# Side-chain changes in a minibinder against a HopJ type III effector

The target is a HopJ type III effector protein from Pseudomonadota, possibly a single domain of it. The binder has 78 residues.

Target sequence: MTIQDLITQVRSQPQSVEFSQVINAIQQHYQYTATAFTNGDVVNEKGSNEGSCKIFYFAQLNQLTESETLHLFGTFYRKDVLQHPKANDHGNIRNFMNTGWRGIKFESAALAPLKA

Starting binder: PPFSAARLLRLLRNSPDYRIILEEMKYMDPIDAFEMLKEVVAEVLGKGGKSAKEAEEEFDDEDIYDLMKLLMEELKEQ

Here is the predicted structure of the unmutated complex.
């Protein structure tokens, strides 16, 4: 799956996006380097929450909206978070719903494009 | 036939690493547990002579998500 295919899918049919589909596409097209990052009050040390690290950096790099970015988390967003708004799991997803892109800061580049 | 979450659970329970997998899950964020289970299941299925890609075709995200929920429920009963 190309990156453009993934972006088109999340924009046109966001409910169809699966977490592993996104992670696999990122791994196929980018070199990942672990980095610390903050998401509002959620502090993520280097090497922790790597799925969130990849998704937030990818979405920022490709200028996705906050809504499009949340759908990249698939059932973690749609089931765990949306169907349980008072639960305390998924701190990165839940905080991003509150502070959005303003709250995101990476210490270094998490993704670098691979040559095709 | 595709592997359901229940079938995957039975395969994992027969794995020599099952208790280690459960202990690691206790301390993991759910997304990290999901990623670990995907790798573990692919590895268990790959011992049957499948490539990692072929093993991934036997299940999808929903199967791994359901498996994760079944294991988390088992941990609560301990």
């Amino acid at each position: 799956m190309t990156i453009q295919d993934l972006i088109t899918q999340v924009r046109s049919q966001p409910q169809s996006v699966e977490f592993s589909q996104v992670i696999n596409a990122i791994q196929q097209h980018y070199q990942y380097t672990a980095t610390a990052f903050t998401n509002g009050d959620v502090v993520n040390e280097k090497g922790s929450n790597e799925g969130s690290c990849k998704i937030f950096y990818f979405a920022q790099l490709n200028q996705l909206t906050e809504s499009e970015t949340l759908h990249l988390f698939g059932t973690f967003y749609r089931k765990d978070v949306l169907q349980h708004p008072k639960a305390n799991d998924h701190g990165n997803i839940r905080n991003f719903m509150n502070t959005g892109w303003r709250g995101i800061k990476f210490e270094s580049a998490a993704l670098a494009p691979l040559k095709a | 036939p595709p592997f359901s979450a229940a079938r995957l659970l039975r395969l994992l329970r027969n794995s020599p690493d099952y208790r280690i997998i459960l202990e690691e899950m206790k301390y993991m964020d759910p997304i990290d547990a999901f990623e670990m289970l995907k790798e573990v299941v692919a590895e268990v299925l790959g011992k049957g002579g499948k490539s990692a890609k072929e093993a991934e075709e036997e299940f999808d995200d929903e199967d791994i998500y359901d498996l994760m929920k079944l294991l988390m429920e088992e941990l609560k009963e301990q």

The site is mostly helical, with aromatic target residues (F19, F73, F76) alongside polar and charged ones (E18, S20, K79, D80, H90). Initially, binder I31, F34 and M68 cover the aromatic patch, K38 and D61 hydrogen-bond to target S20, and Y65 and K69 engage target D80.

All structures and binding outcomes here are computed, not measured. Each trial mutates the best design so far, the incumbent, and is compared with it.

## Trial 1: E39F

Our model suggests that E39F has little effect on recognition of the target. Neither glutamate nor phenylalanine makes a lasting contact from this position in the binder's third helix. The starting design remains the incumbent.

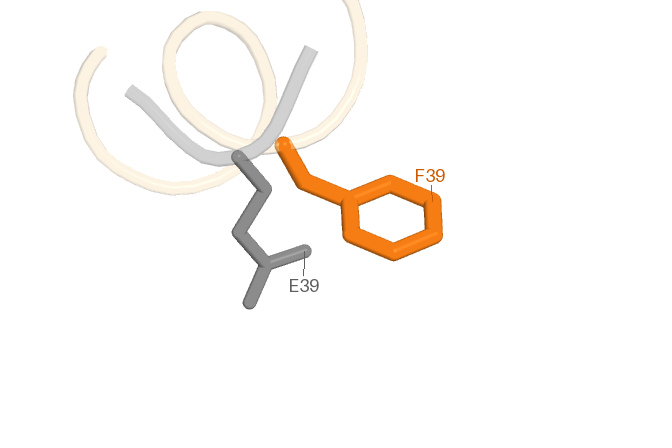
E39F, with the old side chain gray and the new one orange; target residues, otherwise blue, are too distant to be drawn. Here and below, any dashes link polar atoms that lie close in one sampled model; some don't hold up in repeat predictions, and the text doesn't count them.

## Trial 2: K38Y

K38Y pushes predicted binding sharply upward and is carried forward. Tyrosine gives up lysine's hydrogen bond to target S20 but still rests against it. Elsewhere, binder D32 gains contact with target N49 and a hydrogen bond to the E50 backbone, while binder P30 and E35 loosen from target H90 and F19, respectively. An uncharged side chain may let the helix seat more favorably.

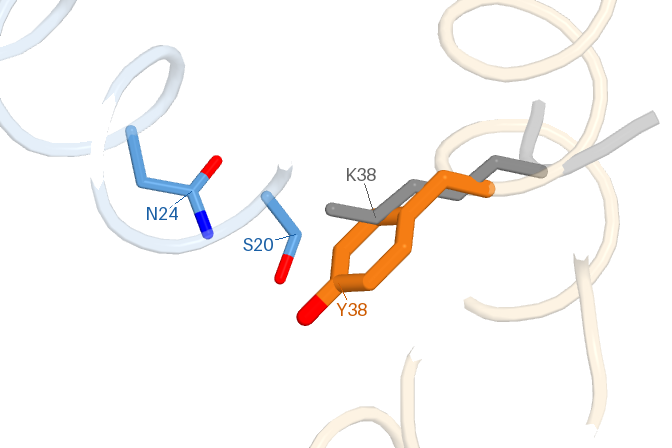
K38Y beside target S20 and N24.

## Trial 3: E35S

E35S is likely a wash. In the incumbent, binder E35 lies against target I23 and forms a salt bridge with K54, whereas serine only grazes F19. The salt bridge apparently contributes little on balance. E35 stays.

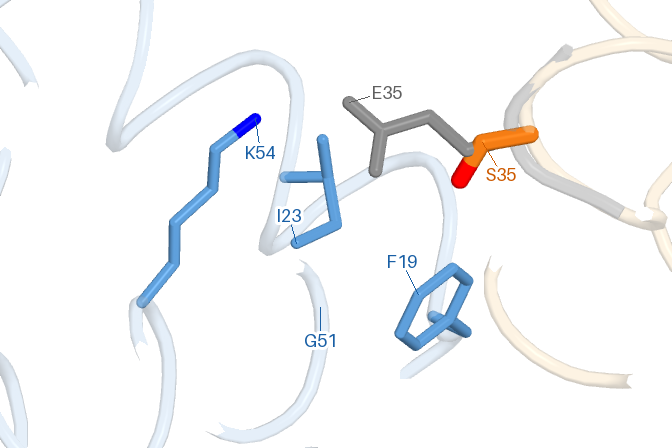
E35S with target F19, I23, G51 and K54.

## Trial 4: Y38L

Y38L is expected to leave the complex about as stable as before. Leucine leans on target S20 as tyrosine does, suggesting that neither the ring nor its hydroxyl is essential here. Y38 is retained.

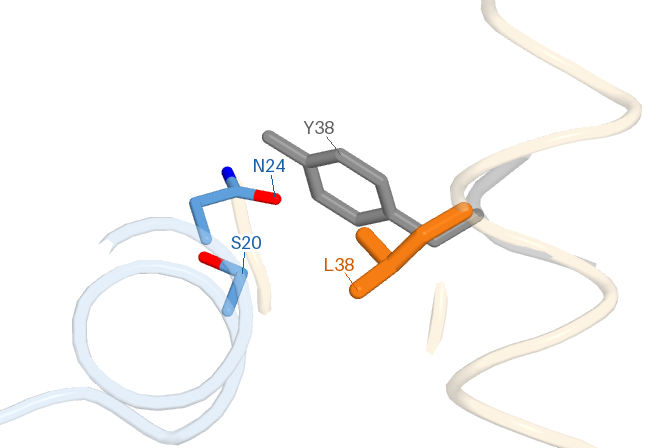
Y38L beside target S20 and N24.

## Trial 5: D32T

When D32T is introduced into the incumbent, predicted binding is greatly weakened. Binder D32 hydrogen-bonds to the backbone of target N49, E50 and G51, while threonine holds no stable contact. Binder E35 also slips from target I23 to F19, and P30 returns to H90. A carboxylate accepts hydrogen bonds well from backbone amides, so D32 plausibly anchors this end of the helix. It is kept.

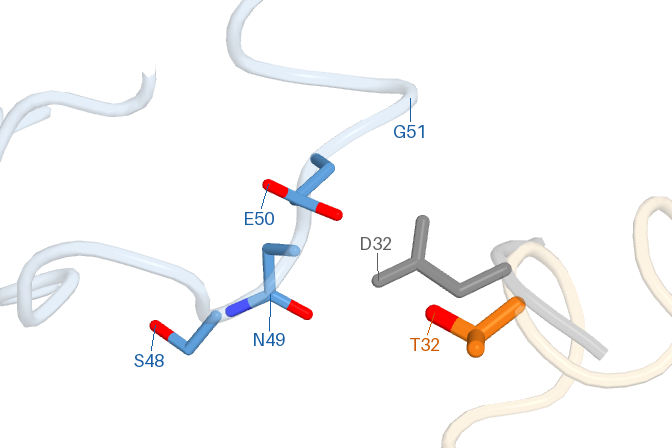
D32T with target S48, N49, E50 and G51.

## Trial 6: Y38R

In our computational screen, Y38R is predicted to weaken binding. Arginine still touches target S20, so the contacts alone do not explain the loss. Since tyrosine and leucine fare alike, and lysine and arginine both trail tyrosine, the position seems to disfavor positive charge. Y38 stays.

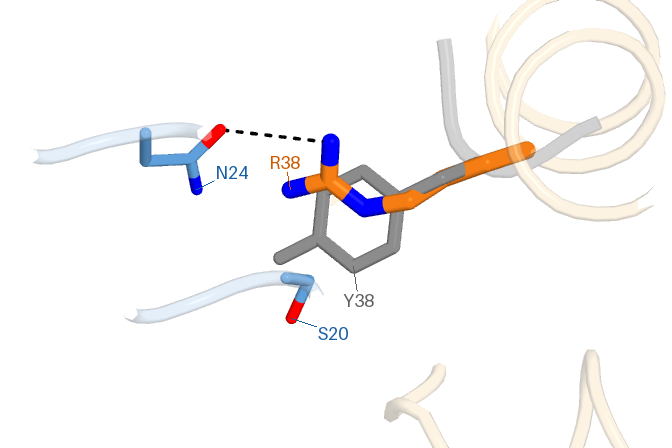
Y38R beside target S20 and N24.

## Trial 7: D61K+Y65R

Our model suggests that D61K+Y65R severely hinders recognition, and the variant has no reliable placement on the target. Both residues sit in the binder's fifth helix. Despite nearby acidic target E18, binder D61 hydrogen-bonds to the F19 and S20 backbone and to the S20 side chain, a role lysine is poorly suited to fill. Binder Y65 lies along target T75, F76 and K79 and hydrogen-bonds to D80. Either mutation could be responsible, and neither is adopted.

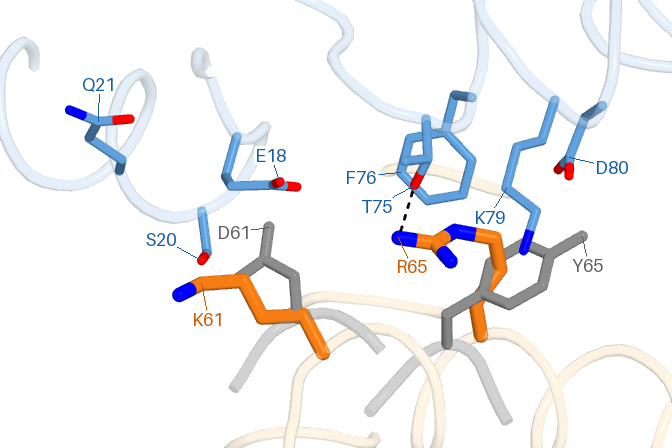
D61K+Y65R with target residues including E18, S20, F76 and D80.

## Trial 8: D32H+F34L+E35L

D32H+F34L+E35L drives predicted binding steeply downward. The binder adopts a different pose, with H32 against target P85 and K86 and the new leucines merely brushing the area around L82. Gone are the backbone bonds of D32, the packing of F34 on target F19 and F76, and the E35 salt bridge. Losing D32 was costly before, but the contributions cannot be separated here. The incumbent stands.

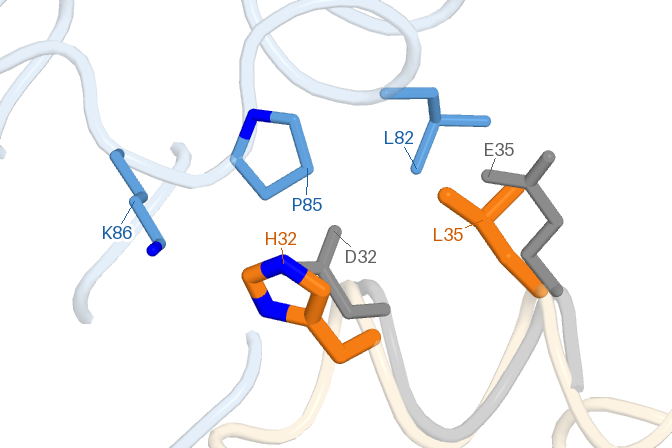
D32H and E35L with target L82, P85 and K86, with the old binder superposed on the new pose.

## Trial 9: D61N+Y65L

D61N+Y65L is likely a setback. The pose shifts, and binder N61 hydrogen-bonds to target N24 and Q27 instead of F19 and S20. L65 settles on target F19, S20 and F76 but cannot hydrogen-bond to D80. Binder D29 and P30 gain contacts with target H90, while D32 loses its bond to G51 and F34 leaves F76. The new contacts apparently fail to repay the old, and the pair is discarded.

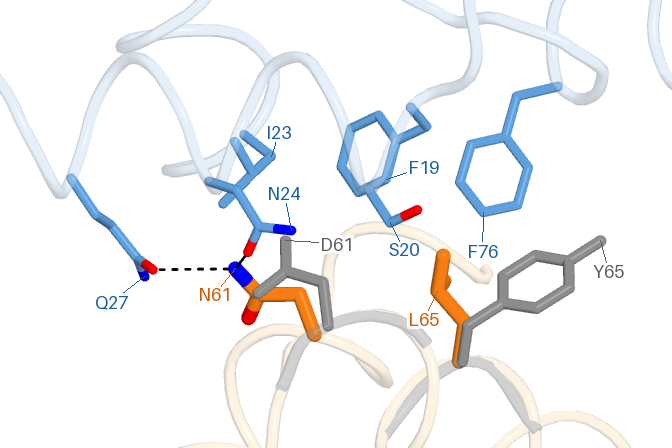
D61N+Y65L with target residues including F19, S20, N24, Q27 and F76, with the old binder superposed on the new pose.

## Trial 10: D29S+I31K+F34H

D29S+I31K+F34H is expected to weaken the complex greatly, and no dependable pose emerges. In the incumbent, binder D29 touches target N49 from a loop, I31 nestles against F19, F73, F76 and H90, and F34 covers F19 and F76. Placing charged and polar groups on this aromatic patch is a plausible cause, although no mutation is tested alone. None is kept.

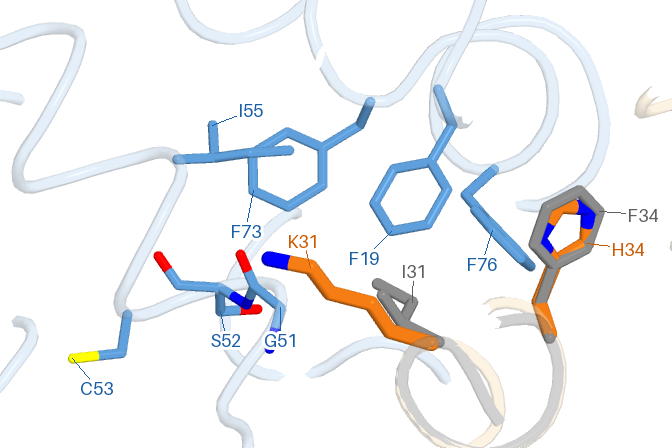
I31K and F34H with target residues including F19, F73 and F76, with the variant superposed on the earlier pose.

## Trial 11: D32R+Y65D

With D32R+Y65D in the incumbent, predicted binding is much weaker and the binder's position is uncertain. Arginine cannot accept the backbone hydrogen bonds that D32 does. Aspartate at binder position 65 removes the ring from target F76 and would bring negative charge near D80. Both changes may hurt, and the incumbent is unchanged.

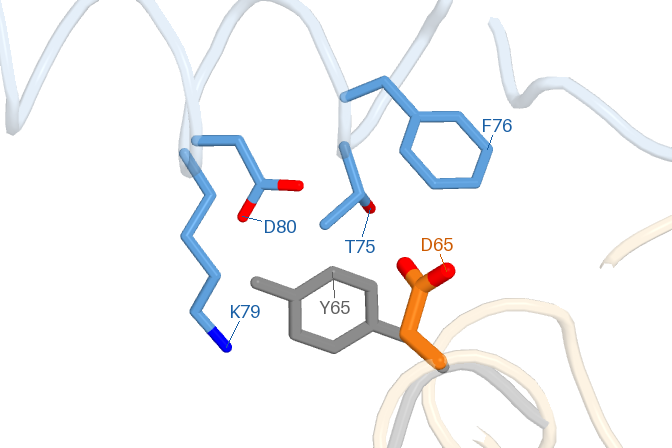
Y65D with target T75, F76, K79 and D80, with the variant superposed on the earlier pose.

## Trial 12: P30K+Y65R

Our screen predicts that P30K+Y65R strengthens binding, making this variant the incumbent. Where binder P30 only skims target F76 and H90, K30 rests on H90 and forms a salt bridge with D89. R65 hydrogen-bonds to target T75 and replaces tyrosine's hydrogen bond to D80 with a salt bridge. Binder I31 also reaches target G51, although D32 now sits near the like charge of E50.

Both new cations meet acidic partners, which may explain their joint gain. Because R65 is tolerated here, D61K becomes the likelier cause of the loss in trial 7.

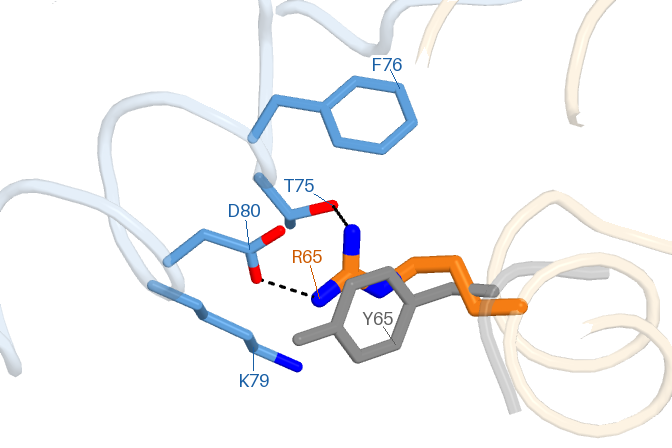
Y65R with target T75, F76, K79 and D80.

## Trial 13: A33Q+E39F+E56Q

Our model suggests that A33Q+E39F+E56Q enhances recognition, and all three are carried forward. Binder position 33 stays free of lasting contacts, and position 56, in the fourth helix, only grazes target N24 before and after. F39 lies against target I23 and Q27, where glutamate just brushed Q27. Binder F34 and Y38 also gain I23, and R65 gains F76.

Fuller nonpolar cover of target I23 is a plausible explanation. E39F alone changed little in trial 1, so its value may depend on the intervening mutations, or the gain may come from the glutamines.

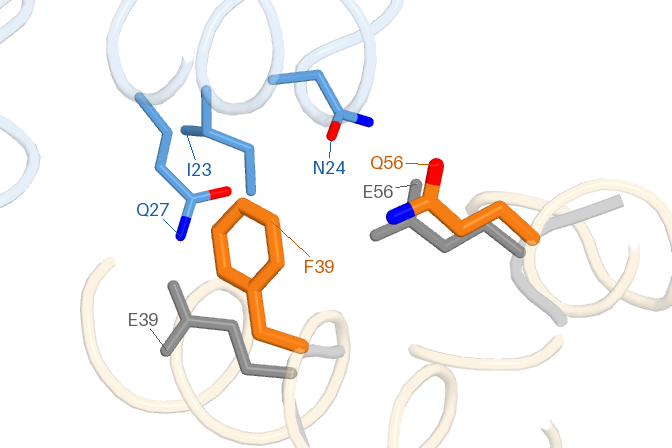
E39F and E56Q with target I23, N24 and Q27.

## Trial 14: A55V

A55V moves predicted binding essentially nowhere. Neither side chain at this position in the binder's fourth helix engages the target consistently, so the added bulk seems to go unused. A55 stays.

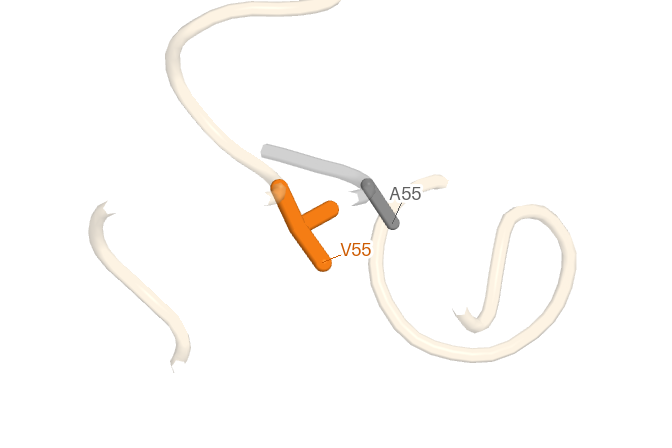
A55V, with no target residue near enough to be drawn.

## Trial 15: D32K+F34M+Y38F

D32K+F34M+Y38F is likely a major setback. The pose shifts, and binder K32 forms a salt bridge with target E50 in place of the backbone bonds to E50 and G51. M34 keeps target F19 and F76 but loses S20 and I23, while F38 keeps S20 and trades I23 for N24. The result fits the other D32 replacements, though uncovering I23 may also contribute. The incumbent is retained.

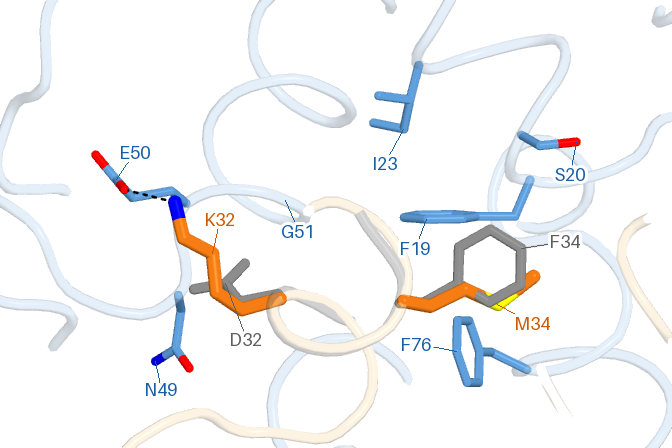
D32K and F34M with target residues including F19, I23, E50, G51 and F76.

## Trial 16: V40T+G46V

V40T+G46V is expected to strengthen the complex and is adopted. Neither position, both in the binder's third helix, has a lasting target contact before or after. Binder Q56 gains a hydrogen bond to target N24, so the effect may be indirect, but the contacts do not show how either mutation produces it.

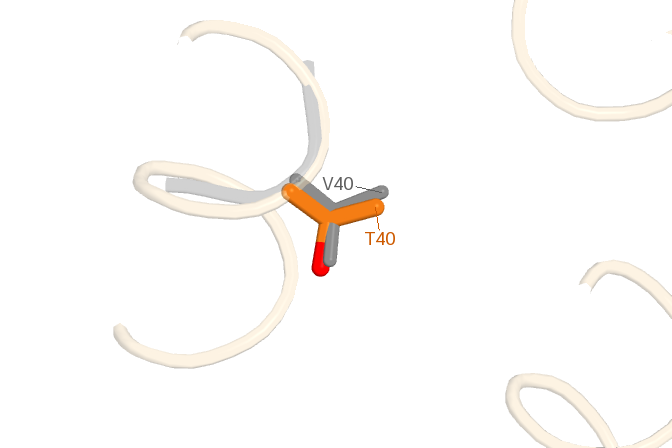
V40T, with no target residue near enough to be drawn.

## The best design and what the target favors

The best design carries P30K+A33Q+K38Y+E39F+V40T+G46V+E56Q+Y65R. It is predicted to bind far better than the starting binder, with a confidently modelled interface.

Final binder: PPFSAARLLRLLRNSPDYRIILEEMKYMDKIDQFEMLYFTVAEVLVKGGKSAKEAQEEFDDEDIRDLMKLLMEELKEQ

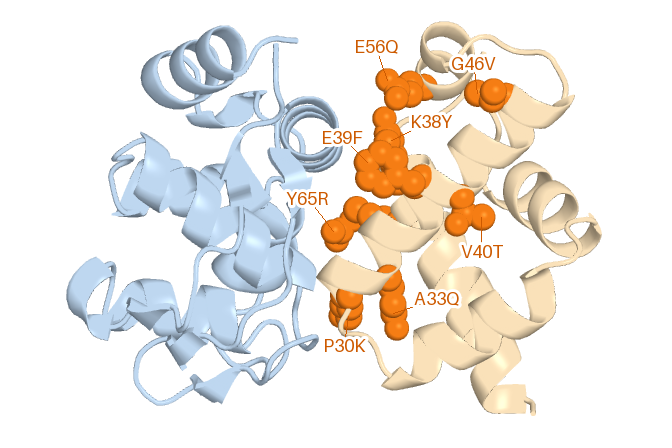
The final complex, with the target pale blue, the binder pale orange and side chains that differ from the start as orange spheres.

The predictions favor a nonpolar center, with binder I31, F34 and M68 over target F76, I31 and F34 also on F19, and F34, Y38 and F39 on I23. Position 38 does best with an uncharged side chain such as tyrosine or leucine.

Around this center, they favor aspartates that hydrogen-bond to the target backbone: binder D32 at E50 and G51, and D61 at F19 and S20. The evidence is firmest for D32, since D61 is changed only in combination. At the rim, binder K30 and R65 complement target D89 and D80, and Q56 bonds to N24. Binder E35 and E62 pair with target K54 and K79, although E35 appears dispensable.

The predictions argue against positive charge at binder position 38 and, more tentatively, against polar replacements at 31 and 34 or an acid at 65. They also discourage replacing D32 or D61 merely because a target glutamate lies nearby, as their backbone hydrogen bonds appear to matter more than that repulsion.